Our target was ubiquitin from Sulfolobaceae: MVKVILRGPLSNTFGQSIFLINDDNLISVLKNFDKFGLIIDQGKVKPGYIVLVNGKDSRLLDTVTLGDSDVVEIIPINHGG

We started from this antibody Fv, numbered sequentially along each chain: VH: QVQLQQSGPRLVRPSQTLSLTCAISGDSVSSTGYAWSWIRQSPSRGLEWLGRTYYYPVWFNEYAVSVKSRITVNPDTSRNQFTLQLNSVTPEDTALYYCARGGAFYPSPDFDYWGQGTLVTVSS VL: QSALTQPASVSGSPGQSITISCTGTSSEIASLYDVTWYQQHPDKAPKVLLYYVDKRASGVSSRFSGSKSGNTASLTISGLQAEDQADYHCSSDSENDLFVFGGGTKLTVL

Every structure and change in binding described here was predicted by computation, not observed.

Let's begin with VL S94A, in CDR-L3. This mutant probably bound the target about as well as the starting design. Serine only grazed the target's Ile18, and alanine did the same, so the hydroxyl seemed to add little. The starting design remained the template, by which I mean the best design so far.

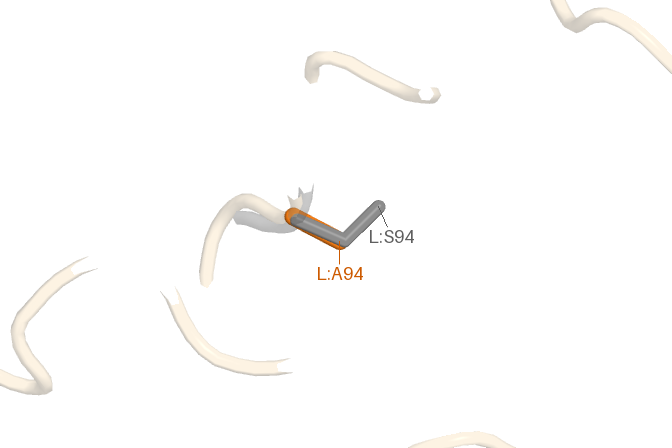
VL S94A, with the old side chain gray and the new one orange; target residues, blue in other close-ups, are too distant to be drawn. Only one of the repeated predictions is pictured each time, with dashes for its possible hydrogen bonds; the discussion ignores those that don't recur across predictions.

When VH Y54E/Y106D was introduced, binding was predicted to weaken sharply. VH Tyr54, in CDR-H2, had only brushed the target's Arg7 and Gly8. VH Tyr106, in CDR-H3, had rested against the target's Asn54 and Val71, its backbone hydrogen-bonded to Glu73. With both rings replaced by acids, no reliable binding arrangement emerged, and we couldn't say which edit was responsible.

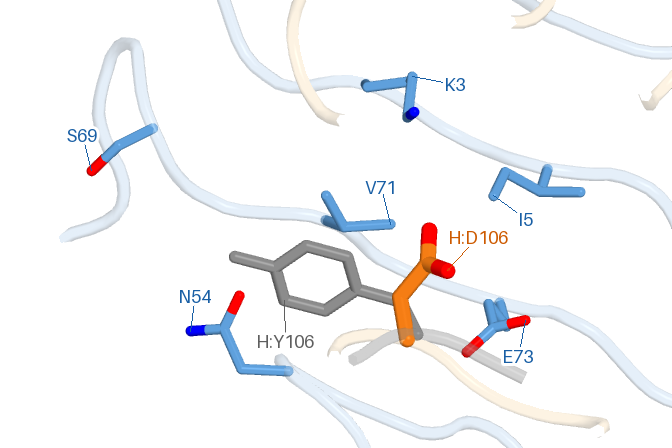
VH Y106D, with target residues including Asn54, Val71 and Glu73.

For predicted binding, VL E95L in CDR-L3 was beneficial. Both residues made backbone-to-backbone hydrogen bonds with the target's Ser17 and Ile18, but glutamate lay against Gln16, whereas leucine lay against Ile18. A nonpolar side chain plausibly made a better neighbor for that isoleucine. Although VL Tyr33 lost its contact with the target's Lys3, this mutant became the template.

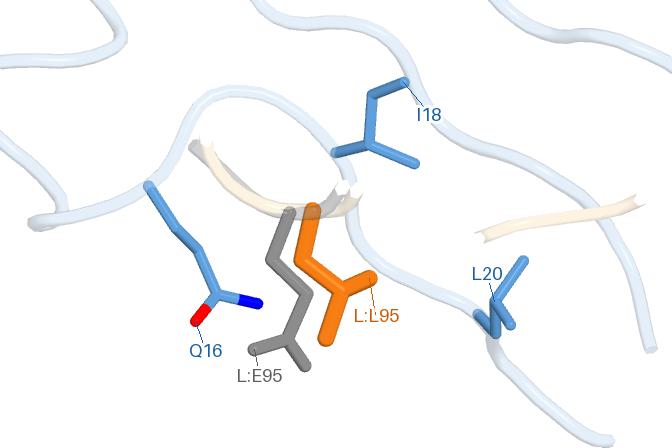
VL E95L, with the target's Gln16, Ile18 and Leu20.

VH V58Q, in CDR-H2, was expected to lower affinity. Valine had no consistent contact, while glutamine hydrogen-bonded to the target's Asn78, and other contacts appeared too. However, VH Phe105 came away from the target's Leu52, and VL Asn96 lost its backbone hydrogen bond to the target's Ser17. Perhaps the new bonds, which compete with water, couldn't repay those losses.

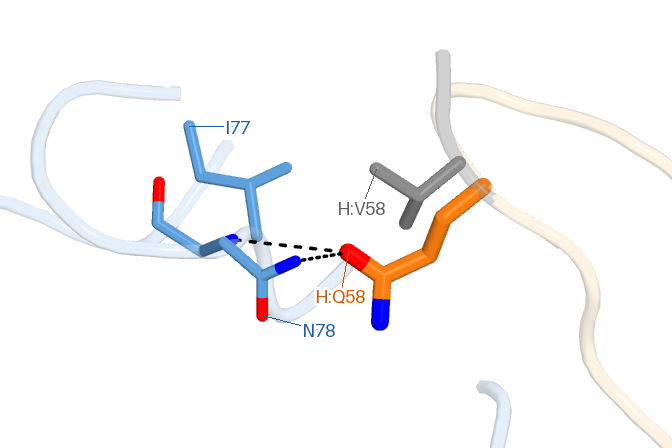
VH V58Q, with the target's Ile77 and Asn78.

The computed verdict on VH F105Q was greatly reduced binding. This CDR-H3 phenylalanine had nestled among the target's Arg7, Leu52, Glu73 and Ile75. With glutamine, the binder could no longer be placed with confidence. A polar amide was presumably a poor substitute for a ring covering so much hydrocarbon.

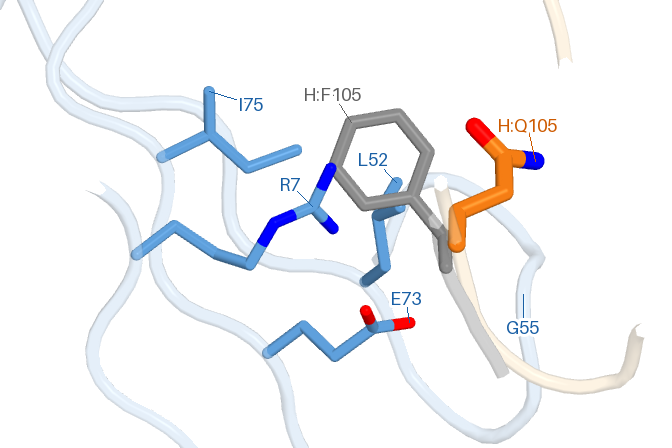
VH F105Q, with the target's Arg7, Leu52, Glu73 and Ile75.

Next door, the VH A104L mutant probably bound far worse. The backbone hydrogen bond to the target's Arg7 survived, but VH Phe105 lost its packing against the target's Arg7 and Glu73, as did VH Glu62 against the target's Gly8. My reading is that the bulkier leucine disturbed the fit around it.

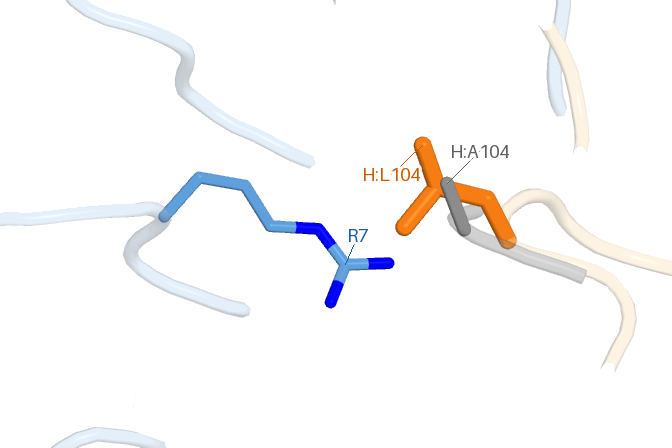
VH A104L, with the target's Arg7.

When VL D93V went into CDR-L3, modelled binding weakened greatly. Aspartate had formed a salt bridge with the target's Lys3 and leaned on Ile18. Valine kept only the Ile18 contact, which suggested that the lysine needed a polar partner here.

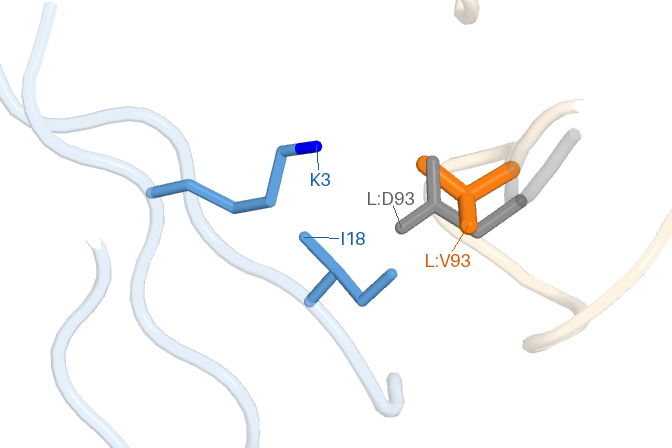
VL D93V, with the target's Lys3 and Ile18.

For computed binding, VH P57L in CDR-H2 was helpful. Proline and leucine both sat against the target's Ile77, and in the mutant VL Leu95 also reached the target's Leu20. Leucine may have fitted Ile77 better, or removing proline may have relaxed the loop. We carried this edit forward alongside VL E95L.

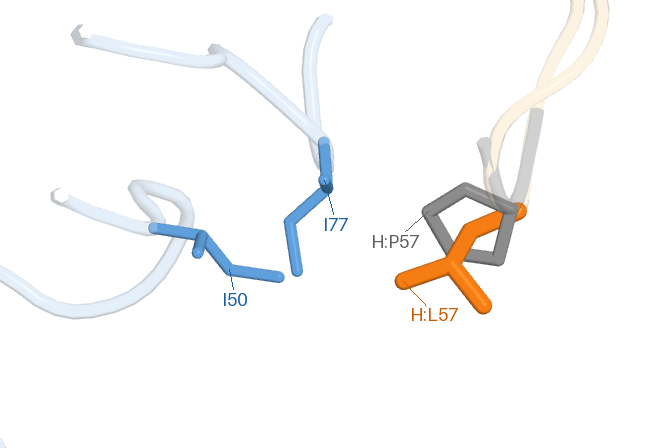
VH P57L, with the target's Ile50 and Ile77.

The pair VH P109I/VL Y33D was expected to raise affinity. VH position 109, in CDR-H3, made no lasting target contact before or after. In CDR-L1, VL Tyr33 had lain against the target's Asp68, whereas aspartate just skimmed Ser69. VL Asp34 lost a salt bridge to the target's Lys3, and VL Leu95 left the target's Leu20. These contacts didn't explain the gain, and neither edit was tested alone. Both joined the template.

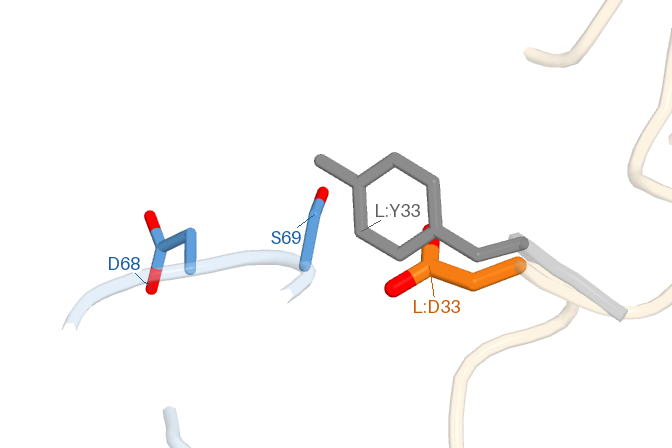
VL Y33D, with the target's Asp68 and Ser69.

The predicted verdict on VH V58F was essentially unchanged binding. In this template, valine lightly touched the target's Ile77 and His79, while phenylalanine settled against Ile77. That closer contact brought no clear advantage, so valine stayed.

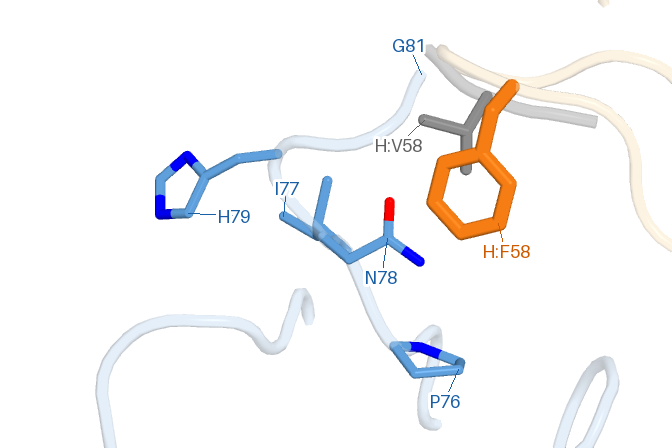
VH V58F, with target residues including Ile77, Asn78 and His79.

The VL D34L mutant, in CDR-L1, probably bound much worse. Aspartate had made only glancing contact with the target's Lys3, and leucine found no regular partner, yet the binder shifted on the target. VH Tyr56 and VH Leu57 left the target's Ile75 and Ile77, respectively, while new contacts formed, including a salt bridge from VL Asp93 to the target's Arg7. The original aspartate may have helped orient the binder.

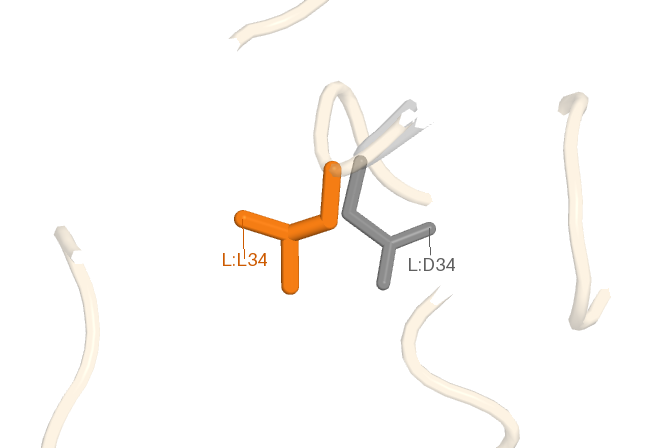
VL D34L, with the old binder overlaid on the new pose and no target residue near enough to draw.

With VH Y56R introduced into CDR-H2, binding was predicted to fall steeply. Tyrosine had covered the target's Ile50 and Ile75, but arginine scarcely reached those residues or Leu52. VH Phe105 also lost its hold on the target's Leu52. A flexible, charged side chain apparently suited this hydrophobic patch poorly.

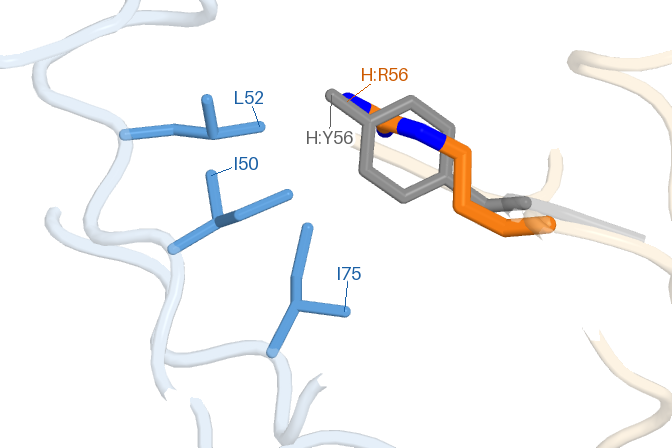
VH Y56R, with the target's Ile50, Leu52 and Ile75.

For modelled binding, VL D93Q was of little consequence. Glutamine kept the contact with the target's Ile18 and replaced the salt bridge to Lys3 with a hydrogen bond, while VL Asp34 regained its own bridge to that lysine. Recall valine at this position: together, the two mutants suggested that polarity mattered more here than charge. The template kept its aspartate.

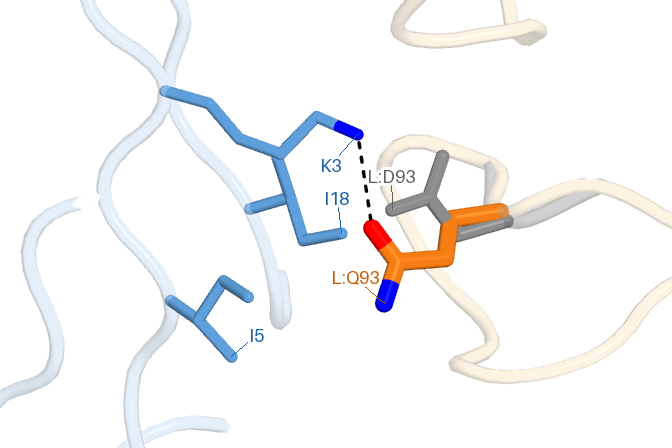
VL D93Q, with the target's Lys3, Ile5 and Ile18.

VH Y56I was expected to reduce affinity. Where tyrosine had pressed on the target's Ile50 and Ile75, isoleucine merely brushed Ile75 and Ile77, and VH Phe105 slipped from the target's Arg7 and Glu73. So being hydrophobic seemed insufficient, and the ring's reach and broad face likely mattered too.

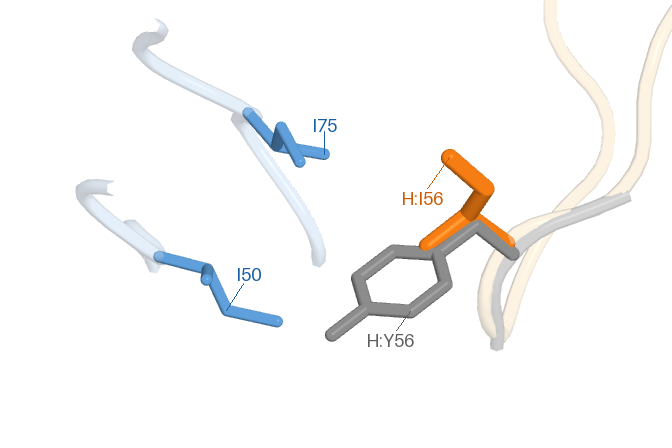
VH Y56I, with the target's Ile50 and Ile75.

The computed verdict on VH F105W was weaker binding. Of phenylalanine's partners on the target, tryptophan retained only Leu52, and VH Ala104 lost its backbone hydrogen bond to the target's Arg7. The larger ring was perhaps too big to sit the same way.

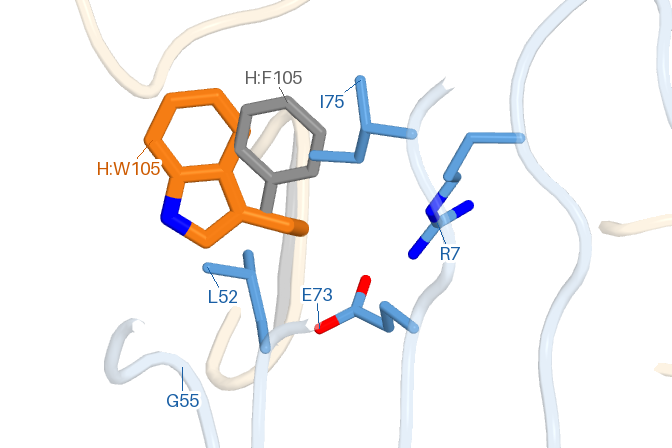
VH F105W, with the target's Arg7, Leu52, Glu73 and Ile75.

The VH Y106F/VL L98Q mutant probably bound far less well. Phenylalanine preserved tyrosine's contacts with the target's Asn54, Val71 and Glu73. In CDR-L3, VL Leu98 had skimmed the target's Ile5, Arg7 and Ser17, and glutamine now hydrogen-bonded to Arg7. Other polar contacts formed, but backbone hydrogen bonds disappeared between VL Leu95 and the target's Ile18, and between VL Asn96 and the target's Ser17. That loosened pairing might explain the result, though neither edit could be blamed alone.

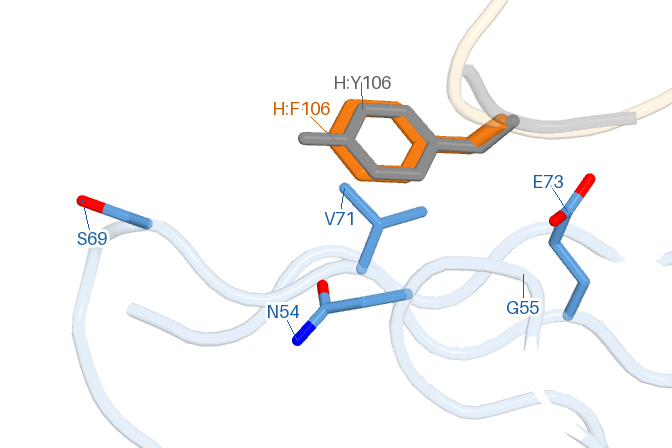
VH Y106F, with target residues including Asn54, Val71 and Glu73.

When VL L95F was introduced, predicted binding stayed about the same. The backbone bonds to the target's Ser17 and Ile18 held, while the side chain traded Ile18 for Leu20. Either hydrophobic contact seemed to serve, and the template kept leucine.

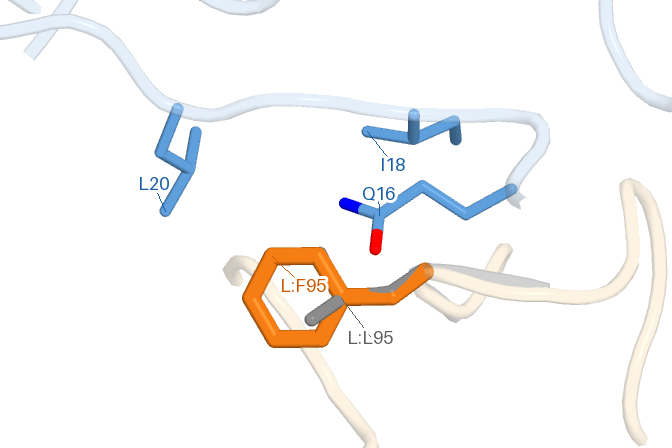
VL L95F, with the target's Gln16, Ile18 and Leu20.

So the best design carried VH P57L/P109I and VL Y33D/E95L. It was predicted to bind far better than the start, with a confidently modelled interface. Here is its sequence: VH: QVQLQQSGPRLVRPSQTLSLTCAISGDSVSSTGYAWSWIRQSPSRGLEWLGRTYYYLVWFNEYAVSVKSRITVNPDTSRNQFTLQLNSVTPEDTALYYCARGGAFYPSIDFDYWGQGTLVTVSS VL: QSALTQPASVSGSPGQSITISCTGTSSEIASLDDVTWYQQHPDKAPKVLLYYVDKRASGVSSRFSGSKSGNTASLTISGLQAEDQADYHCSSDSLNDLFVFGGGTKLTVL

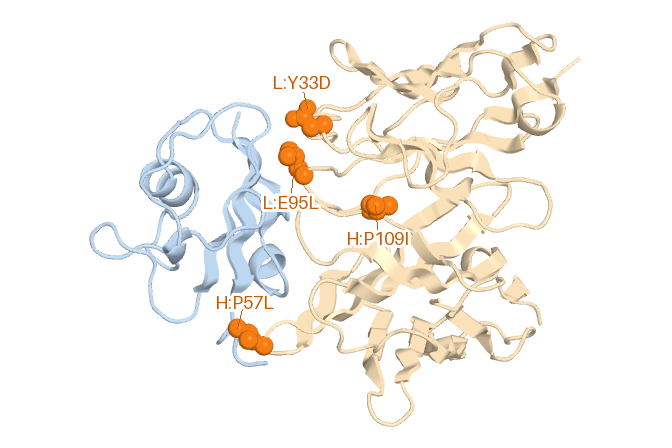
The final complex, with the target pale blue, the binder pale orange and side chains that differ from the start as orange spheres.

What did this target want from a binder? The predictions favored a core of VH aromatics: tyrosine at 56 over the target's Ile50 and Ile75, and phenylalanine at 105 among the target's Arg7, Leu52, Glu73 and Ile75, with a small residue at VH 104. VH Tyr106 and VH Phe60 extended that surface, although the former was never edited alone and the latter never at all.

Around this core, they favored leucine at VH 57 against the target's Ile77, leucine or phenylalanine at VL 95 near the target's Ile18 and Leu20, and aspartate or glutamine at VL 93 facing the target's Lys3. They also favored VH P109I/VL Y33D as a pair, and intact backbone bonds from CDR-L3 to the target's Ser17 and Ile18.

They argued against replacing the rings at VH 56 and 105, crowding VH 104, putting glutamine at VH 58, or making VL 34 or 93 hydrophobic. In these models, a new hydrogen bond was a poor trade whenever it came with a disturbed core.